# Reading a helical interface on FlgD

The surface covered here is mostly helical: a long, greasy stripe of leucine, methionine and phenylalanine side chains, edged with amides and acidic groups. It belongs to the basal-body rod modification protein FlgD from Planctomycetota, and the sequence used may be one domain of it. FlgD proteins help bacteria assemble the flagellar hook. Every structure and every outcome below is computed; none comes from a binding experiment.

Target sequence: MSTTTSSATSASSLQMDYMTLLVAQLQNQNPLEPMDNDQMAMQLAQYSQLQQLEGMNNSFSSVLDATQKSYASSLIGKTVSYYATQADGSSGAAEGVVKEVGTNSDGKVILNVNDIALSLDDIVTIK

Starting binder sequence: SLLQALRILLKANEDALAKLKALIEAMKSGEKSSEEIKEMMEEVKEAEQVLAEELEKVMKEMNQ

This is the structural model for those sequences.
């Protein structure tokens, strides 16, 4: 007796599960049951769309990542403004030169400005 | 901006993926309701249309 372990929620894992479901339904198909042949054809098309959406997701994520890194790198040496907590606890505008760019452990782009790690979303103006 | 358009595009793609995965899970779990499956298929189609619209916006941003 063999034990089947479920795969992680990747497109490849869902693709294998989907194909297994379709094969089982085709093998047990009854003309009077809840899915007809047109529904089965739509399910096969959904498999192709799942592959496409996973590929697009990877491509868009890669493009976004590359674009963020390129933009952040272009800021090195430029003066940016951002809001910072002042010594009296109030929020106020601060400026600094972008010294270097890196990524945090989550892969997000970080800018070193005044020895503070800023995200791209923290920048108000660029000079 | 291009960065914001890309972030929105990625979220639209993730939403379409989530809806398609939910449809597949419903089909695996159920011997049920062709009507419910049809409704979920329409939700996937709508999400994919939003995705196409957001992709078009990104392409416009890239061509400026």
């Amino acid at each position: 007796m063999s034990t089947t372990t479920s795969s992680a929620t990747s497109a490849s894992s869902l693709q294998m599960d989907y194909m297994t479901l379709l094969v089982a339904q085709l093998q047990n198909q009854n003309p009077l049951e809840p899915m007809d042949n047109d529904q089965m054809a739509m399910q096969l098309a959904q498999y192709s769309q799942l592959q496409q959406l996973e590929g697009m997701n990877n491509s868009f994520s890669s493009v976004l990542d590359a674009t963020q890194k390129s933009y952040a790198s272009s800021l090195i040496g430029k003066t940016v403004s951002y809001y910072a907590t002042q010594a009296d606890g109030s929020s106020g505008a601060a400026e600094g030169v972008v010294k270097e760019v890196g990524t945090n452990s989550d892969g997000k782009v970080i800018l070193n400005v005044n020895d503070i790690a800023l995200s791209l979303d923290d920048i108000v103006t660029i000079k | 901006s291009l960065l914001q358009a890309l972030r929105i595009l990625l979220k639209a793609n993730e939403d379409a993926l989530a809806k398609l995965k939910a449809l597949i899970e419903a089909m695996k779990s159920g011997e049920k309701s062709s009507e419910e499956i049809k409704e979920m298929m329409e939700e996937v189609k709508e999400a994919e249309q939003v995705l196409a619209e957001e992709l078009e916006k990104v392409m416009k941003e890239m061509n400026q």

The target's stripe runs from about Met42 to Tyr71. Leu50, Leu53, Phe60, Leu64 and Thr67 supply much of the contact area, while Glu54, Asn57 and Gln68 offer charge or hydrogen-bonding groups. Asp121 adds a negative charge near the Leu64 end. The binder is a 64-residue minibinder with two helices. In the model, helix 1 makes most of the contacts, with its early residues near Tyr71 and its later ones near Gln43. Helix 2 adds a few more, notably at Met56 and Phe60.

Each step below starts from the best design so far, and its mutations are kept only if the result is predicted to be better.

## From Val63 to Asn57

Step 1 makes p.Leu6Val + p.Glu25Tyr. In the starting design, the binder's Leu6 sits in helix 1 against target residues Val63, Leu64 and Thr67. Glu25, further along the same helix, only grazes target Leu14. The pair is predicted to bind much more weakly, and the starting design stays in place. The model finds no reliable placement for the variant, so its new contacts can't be read. Valine is smaller than leucine and may fill the greasy patch less well, but the tyrosine could equally be responsible.

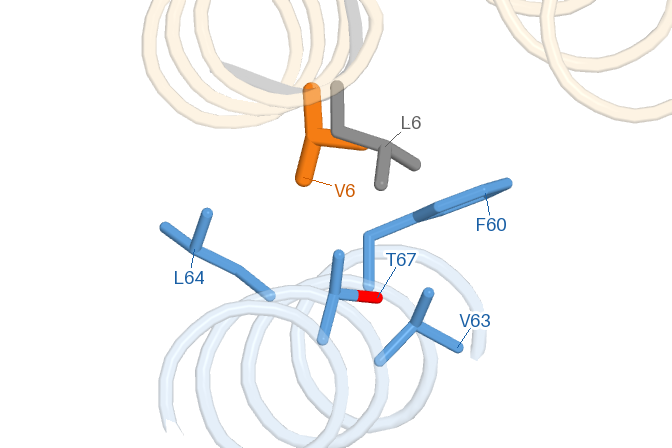
Close-up of p.Leu6Val, with the old side chain in gray, the new one in orange and target residues Phe60, Val63, Leu64 and Thr67 in blue. Here and below, any dashes link polar atoms that lie close in one sampled model; a bond that most other predictions lack is treated as absent in the text.

Step 2 combines p.Asn13His + p.Glu31Leu + p.Leu51Ser. Binder Asn13, in the middle of helix 1, hydrogen-bonds to the backbone of target Leu53 and to Asn57, and lies against Asn57 and Phe60. Leu51, in helix 2, rests on target Met56, while Glu31 is in the loop with no lasting contact. The modelled interface deteriorates badly, and the starting design remains the best so far. Again no trustworthy pose emerges. One plausible factor is serine's small, polar side chain, a poor match for greasy Met56, though the three mutations can't be separated.

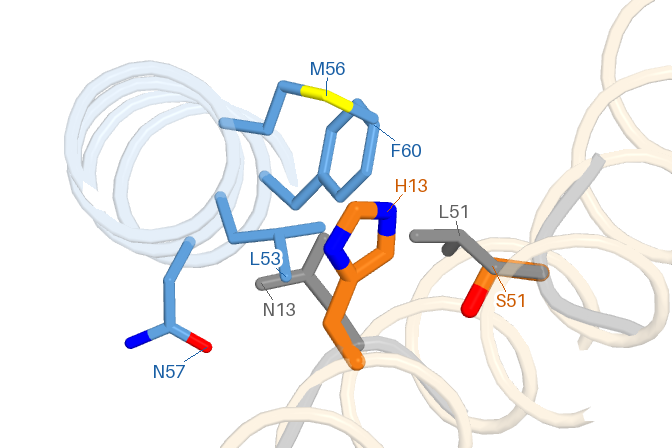
Close-up of p.Asn13His and p.Leu51Ser, laid onto the earlier design's pose, near target residues Leu53, Met56, Asn57 and Phe60.

Step 3 returns to the same helix 1 position with p.Asn13Leu + p.Glu31Trp. The old Asn13 has the hydrogen bonds and packing just described, and Glu31 still has no steady partner on the target. This pair is far inferior by the score, so nothing is carried forward. The variant's position is too uncertain to interpret. Leucine can't form the side-chain hydrogen bonds that asparagine makes, which probably matters, but the loop tryptophan is a second suspect.

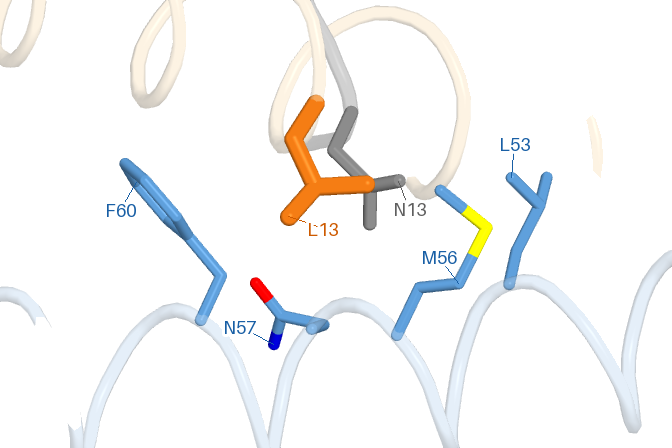
Close-up of p.Asn13Leu beside target residues Leu53, Met56, Asn57 and Phe60.

## The charge at Glu54

Step 4 makes p.Glu14Gln + p.Lys21Arg, both in helix 1. Binder Glu14 has only a light contact with target Asn57. Lys21 forms a salt bridge with target Glu54 and also lies against Leu14 and Leu50. The double mutant is predicted to bind more tightly and becomes the best design so far. Gln14 keeps its light touch on Asn57, and Arg21 keeps the salt bridge but not the steady packing on the two leucines. Arginine's positive charge probably explains why the bridge survives; the contacts don't show where the improvement comes from.

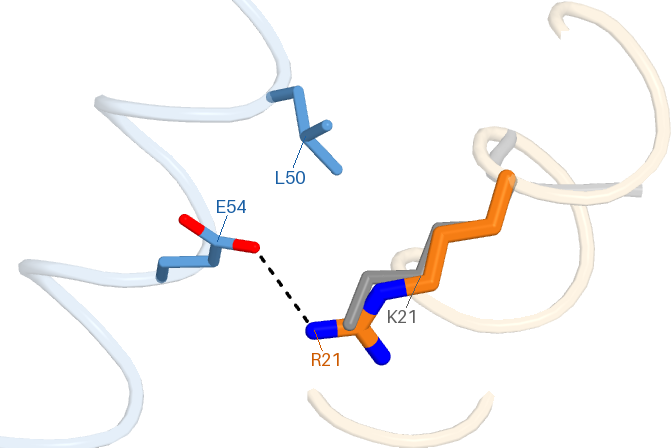
Close-up of p.Lys21Arg, with the old binder laid onto the new pose, near target residues Leu50 and Glu54.

## The ends of helix 1 and the start of helix 2

Step 5 brings p.Leu2Met + p.Leu3Gln + p.Leu20Thr. At the start of helix 1, Leu2 touches target Thr67, and Leu3 covers Thr67, Gln68 and Tyr71. Much further along, Leu20 lies on target Gln49 and Leu50. The triple mutant shows a large predicted loss and is set aside. With no dependable pose, the individual effects stay hidden. Two greasy leucines give way to polar residues here, which likely weakens the packing.

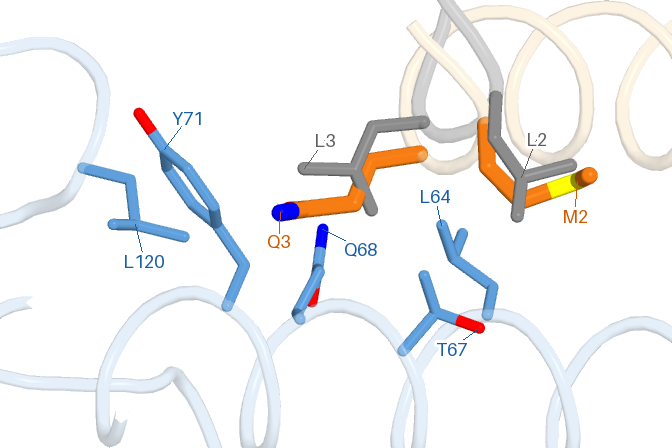
Close-up of p.Leu3Gln and p.Leu2Met, laid onto the earlier design's pose, near target residues Leu64, Thr67, Gln68, Tyr71 and Leu120.

Step 6 joins p.Met27Trp, near the end of helix 1, to p.Leu55Ile in helix 2. In the best design so far, Met27 has no steady target contact, while Leu55 packs against target Phe60. The pair is predicted to bind far more weakly, and the earlier design is kept. Trp27 does gain contacts with target Gln43 and Tyr47, and Ile55 still reaches Phe60. However, the binder shifts and its Ile24 loses target Gln46. The bulk of tryptophan may force that shift, so new contacts at one residue needn't mean a better interface.

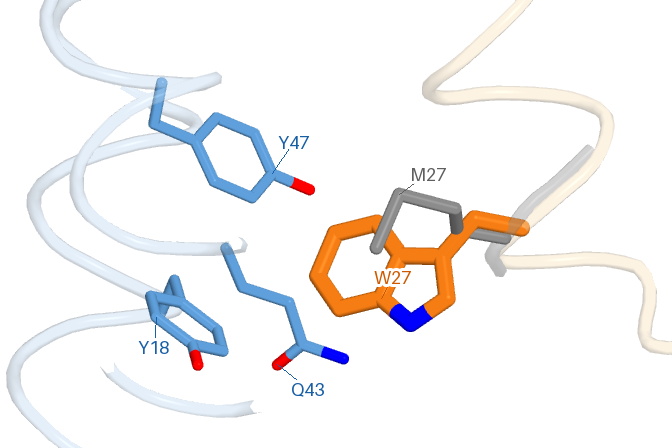
Close-up of p.Met27Trp, with the old binder laid onto the new pose, near target residues Tyr18, Gln43 and Tyr47.

Step 7 is a single mutation, p.Met41Ile, near the beginning of helix 2. The old methionine packs against target Met19. The change is expected to hurt, and Met41 stays. Ile41 has no lasting contact with the target, although the binder's Leu20 picks up target Leu53. Isoleucine has a shorter reach than methionine, which may explain the lost contact.

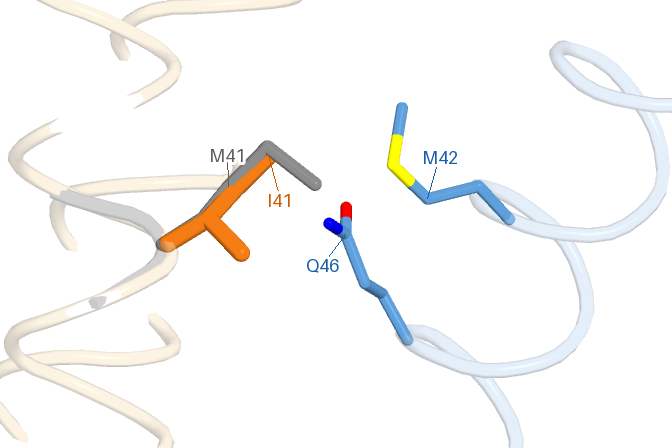
Close-up of p.Met41Ile, with the old binder laid onto the new pose, near target residues Met42 and Gln46.

## Around Tyr71 and Asp121

Step 8 is also a single mutation: p.Leu3Ile, in the first turn of helix 1. Leu3 rests on target Thr67, Gln68 and Tyr71. The swap brings a predicted gain, and Ile3 is carried forward in the new best design so far. Ile3 touches the same three target residues. The two side chains are equally greasy and equal in size, differing only in shape, so the listed contacts don't explain the preference.

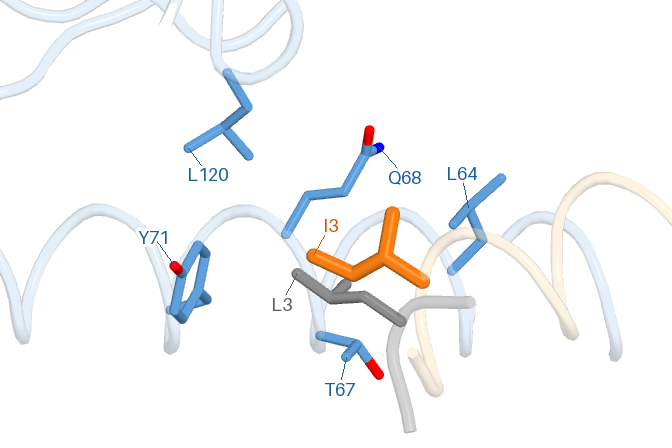
Close-up of p.Leu3Ile near target residues Leu64, Thr67, Gln68, Tyr71 and Leu120.

Step 9 makes p.Arg7Tyr + p.Leu23Ile + p.Leu55Asn. Binder Arg7, in helix 1, packs on target Leu64, hydrogen-bonds to Gln68 and forms a salt bridge with Asp121. Leu23 brushes target Gln46, and Leu55 in helix 2 covers Phe60. By the score, the triple mutant is far inferior, and the best design so far is unchanged. The model can't place it with confidence. Tyrosine lacks arginine's positive charge and so can't replace the salt bridge to Asp121, but polar Asn55 may contribute to the loss as well.

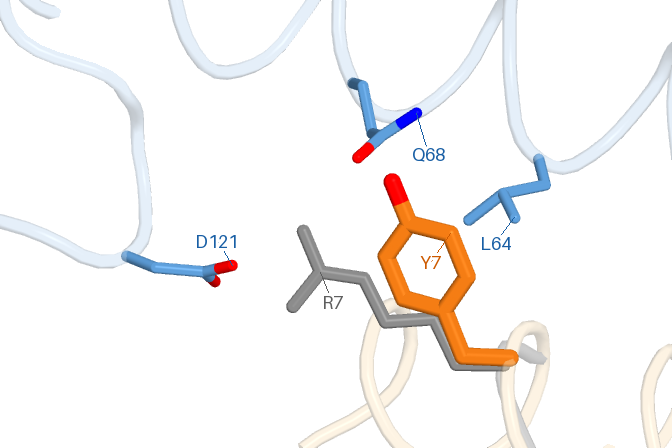
Close-up of p.Arg7Tyr, laid onto the earlier design's pose, near target residues Leu64, Gln68 and Asp121.

## The Leu53 centre

Step 10 makes p.Leu6Ala + p.Gln14Lys + p.Leu17Phe, all in helix 1. Leu6 covers target Val63, Leu64 and Thr67; Gln14 lightly meets Asn57; and Leu17 packs on Leu53, Glu54 and Asn57. The combination is predicted to bind much more weakly and isn't retained. Its pose is unreliable, so no replacement contacts can be described. Alanine removes most of Leu6's greasy surface, a likely cost, but the other two mutations may share the blame.

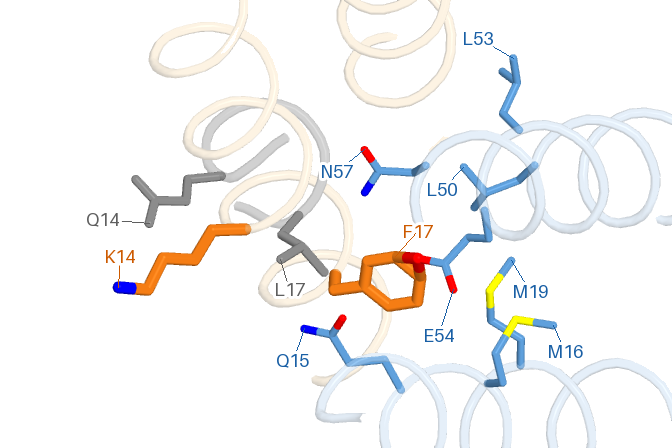
Close-up of p.Leu17Phe and p.Gln14Lys near target residues Leu50, Leu53, Glu54 and Asn57.

Step 11 makes p.Gln14Met + p.Leu17Ala + p.Glu48Ala. Gln14 and Leu17 have the contacts just given, while Glu48 in helix 2 packs on target Gln49 and hydrogen-bonds to it. The modelled interface deteriorates sharply, and these mutations are dropped. No clear pose is available. Small Ala17 would cover less of the Leu53 region, and Ala48 can't make a side-chain hydrogen bond; either loss could contribute.

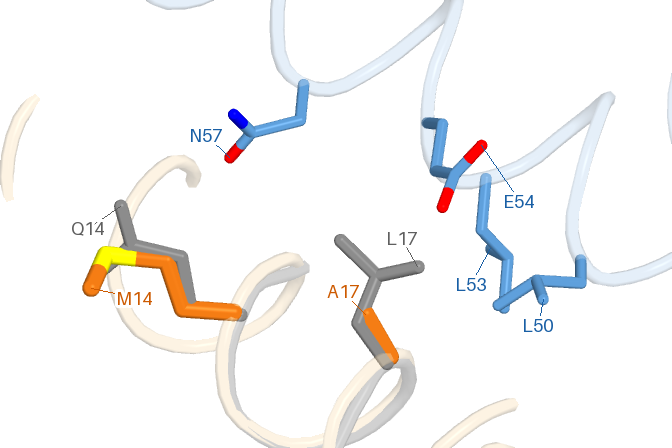
Close-up of p.Leu17Ala and p.Gln14Met, laid onto the earlier design's pose, near target residues Leu50, Leu53, Glu54 and Asn57.

## Asp121 and Phe60

Step 12 pairs p.Arg7His with p.Leu55Ala. As before, Arg7 meets target Leu64, Gln68 and Asp121, and Leu55 meets Phe60. The pair is predicted to bind more weakly, so both original residues remain. This time the pose can be read: His7 keeps Leu64 and the hydrogen bond to Gln68 but loses the salt bridge to Asp121, while Ala55 no longer holds Phe60. A weaker positive charge at one site and a smaller side chain at the other fit those losses, though their shares of the result are unknown.

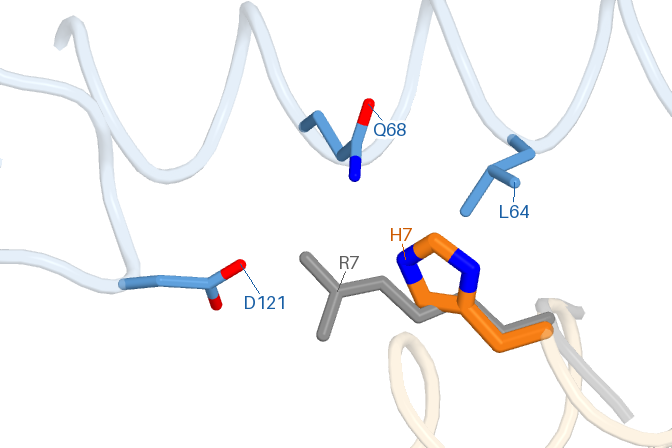
Close-up of p.Arg7His near target residues Leu64, Gln68 and Asp121.

Step 13 makes p.Leu6Asn + p.Arg7Lys + p.Leu55Phe. The three old residues cover, in turn, the Val63–Leu64–Thr67 patch, the Leu64–Gln68–Asp121 group and Phe60. The result is a large predicted loss, and the best design so far stands. The placement is too uncertain to show what the new residues touch. Lysine keeps a positive charge, so polar Asn6 against a greasy patch is a reasonable suspect, but not an isolated one.

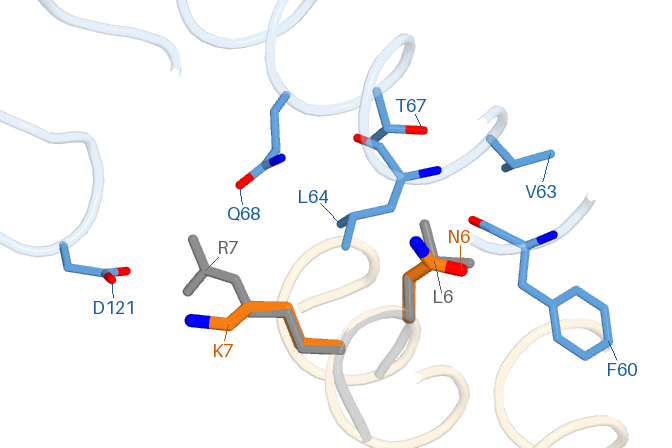
Close-up of p.Leu6Asn and p.Arg7Lys, laid onto the earlier design's pose, near target residues Phe60, Val63, Leu64, Thr67, Gln68 and Asp121.

## From Leu53 to Gln43

Step 14 makes p.Leu17Ile + p.Met27Gln + p.Lys45Gln. Leu17 packs on target Leu53, Glu54 and Asn57. Met27 now lies on Met42 and Gln43, and Lys45 in helix 2 has no steady target contact. The triple mutant is superior by the score, and all three mutations enter the new best design so far. Ile17 keeps every contact of the old leucine, Gln27 lightly touches Gln43 and Gln46, and Gln45 remains without a partner. Elsewhere, the binder's Gln14 gains a hydrogen bond to target Asn57. That bond may help, but the step doesn't show which mutation matters.

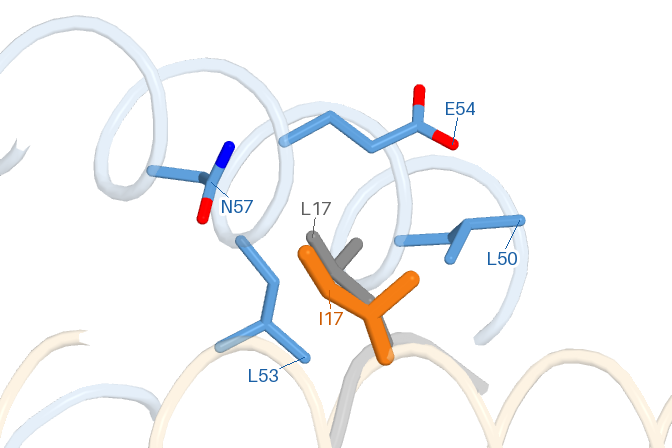
Close-up of p.Leu17Ile near target residues Leu50, Leu53, Glu54 and Asn57.

Step 15 changes one of those positions alone, with p.Gln27Leu. Gln27 has its light contacts with target Gln43 and Gln46. The mutation is expected to hurt, and Gln27 is kept. Leu27 only brushes Gln46, and the binder's pose shifts. A greasy side chain is probably less at home than an amide beside two target glutamines.

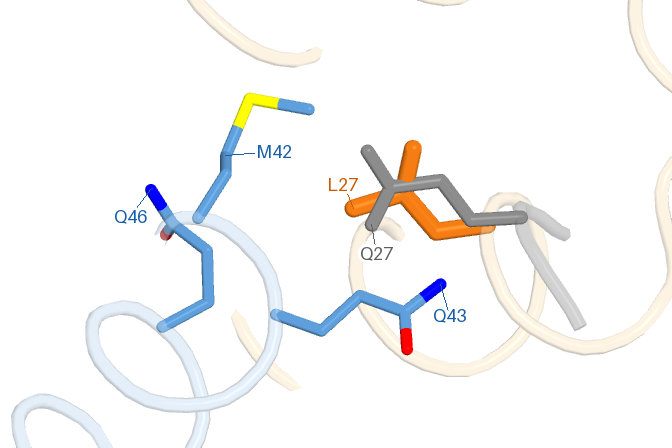
Close-up of p.Gln27Leu near target residues Met42, Gln43 and Gln46.

## Helix 2 and the Asn57 region

Step 16 makes p.Gln45Asn + p.Leu55Phe, both in helix 2. Gln45 has no steady target contact, and Leu55 packs on target Phe60. The predicted binding is essentially unchanged, so the existing design is retained. Asn45 still lacks a partner, and Phe55 still covers Phe60. Both leucine and phenylalanine are greasy enough to suit that aromatic ring, which fits the neutral result.

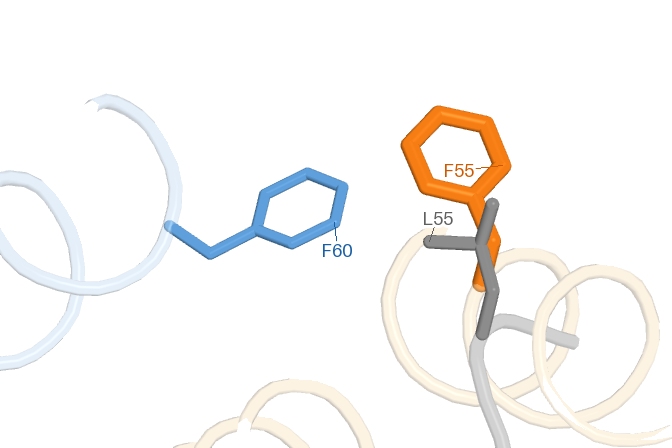
Close-up of p.Leu55Phe near target residue Phe60.

Step 17 makes p.Gln14Tyr + p.Gln27Ile + p.Met41Tyr. Gln14 hydrogen-bonds to target Asn57, Gln27 lightly touches Gln43 and Gln46, and Met41 grazes Met42 and Gln46. The modelled interface is much worse, and none of the three is kept. Tyr14 packs on Asn57 without the hydrogen bond, Ile27 only skims Gln46, and Tyr41 lands on Met19 and Thr20. The pose also shifts: the binder's Leu10 gains Leu64, but Arg7 loses its hydrogen bond to Gln68 and Ile17 loses Asn57. The added bulk of two tyrosines may drive the shift, though the cause isn't isolated.

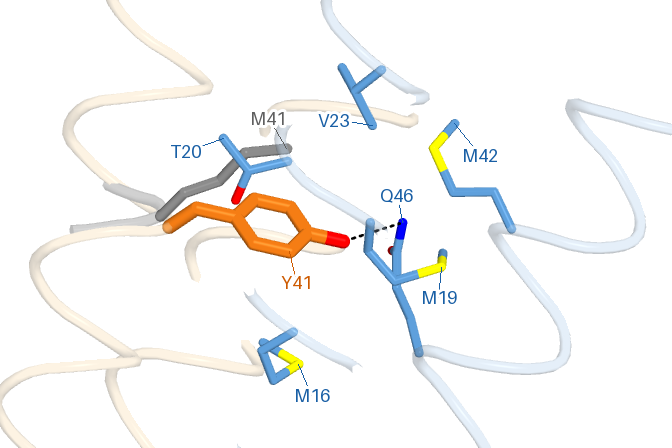
Close-up of p.Met41Tyr, with the old binder laid onto the new pose, near target residues Met16, Met19, Thr20, Val23, Met42 and Gln46.

Step 18 makes p.Asn13Tyr + p.Ile24Val in helix 1. Asn13 hydrogen-bonds to the backbone of target Leu53 and packs on Asn57 and Phe60; Ile24 covers Gln46, Tyr47 and Leu50. The pair is predicted to bind far more weakly and is left behind. Tyr13 touches Leu53, Met56, Asn57 and Phe60, but the hydrogen bond to Leu53 is gone, and Val24 keeps only Tyr47. The pose shifts, and three contacts vanish elsewhere: Leu6 with Thr67, and the hydrogen bonds from Arg7 to Gln68 and from Gln14 to Asn57. Tyrosine is much larger than asparagine, so crowding is a likely contributor.

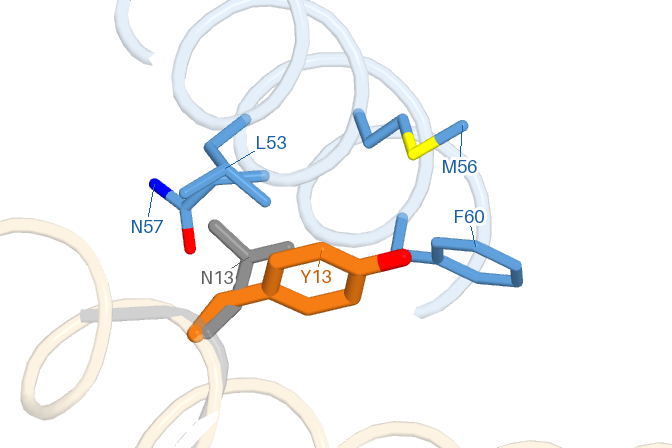
Close-up of p.Asn13Tyr, with the old binder laid onto the new pose, near target residues Leu53, Met56, Asn57 and Phe60.

## The Thr67 edge

Step 19 is the single mutation p.Leu2Val, at the start of helix 1. Leu2 packs on target Thr67. The predicted outcome is about level with the best design so far, which is retained. Val2 makes a lighter contact with Thr67, and Arg7 loses its hydrogen bond to Gln68. Valine is still greasy but smaller, consistent with the lighter touch; these losses evidently cost little in the prediction.

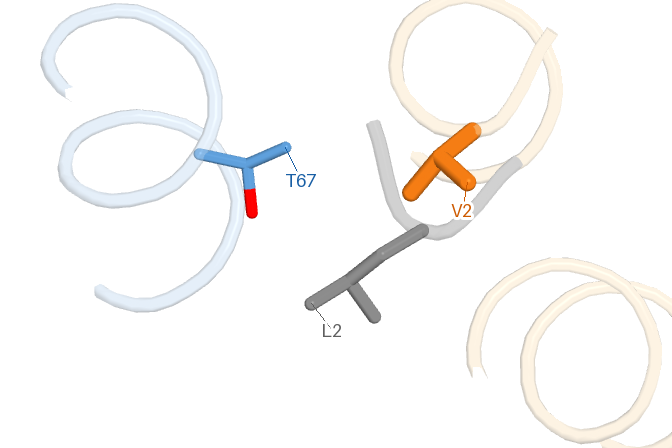
Close-up of p.Leu2Val near target residue Thr67.

## The complete interface

The overall best is the design from step 14. Relative to the start it carries p.Leu3Ile + p.Glu14Gln + p.Leu17Ile + p.Lys21Arg + p.Met27Gln + p.Lys45Gln, and it is predicted to bind far more tightly.

Final binder sequence: SLIQALRILLKANQDAIAKLRALIEAQKSGEKSSEEIKEMMEEVQEAEQVLAEELEKVMKEMNQ

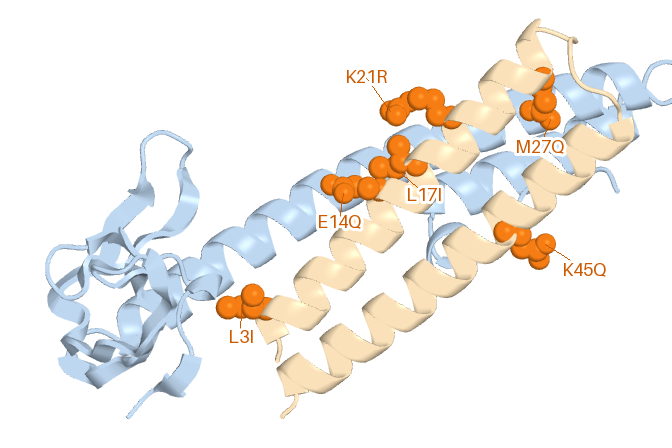
The whole final complex, with the target in pale blue, the binder in pale orange and the side chains that differ from the start shown as orange spheres.

## What this target wants from a binder

The predictions favor a helix 1 with a continuous greasy face. Position 6 should fill the Val63–Leu64–Thr67 patch, and leucine is the safest choice: valine, alanine and asparagine all appear in much weaker predicted designs, though always with other mutations. Position 3 favors isoleucine over leucine, a preference seen in isolation. Position 17 suits leucine or isoleucine against Leu53, while the combinations with phenylalanine or alanine fare badly. Position 2 is more forgiving, since valine does about as well as leucine.

Polar groups are best where the target can answer them. Asn13 reaches the Leu53 backbone, and every combination that replaces it is predicted to be far worse. Arg7 faces Asp121 and Gln68, and a positive charge there makes chemical sense, although no replacement is seen alone. At position 21, arginine keeps the salt bridge to Glu54. Gln14 can hydrogen-bond to Asn57, and glutamine at position 27 is favored over leucine in a direct comparison.

On helix 2, position 55 needs a greasy side chain for Phe60; phenylalanine is tolerated in one pairing, while alanine loses the contact. Met41 is favored over isoleucine. The main things to avoid are polar residues against the greasy stripe, shrunken side chains at its centre, and bulky aromatics that add contacts locally while the rest of the binder shifts. Where mutations came together, these remain working guesses, best checked one change at a time.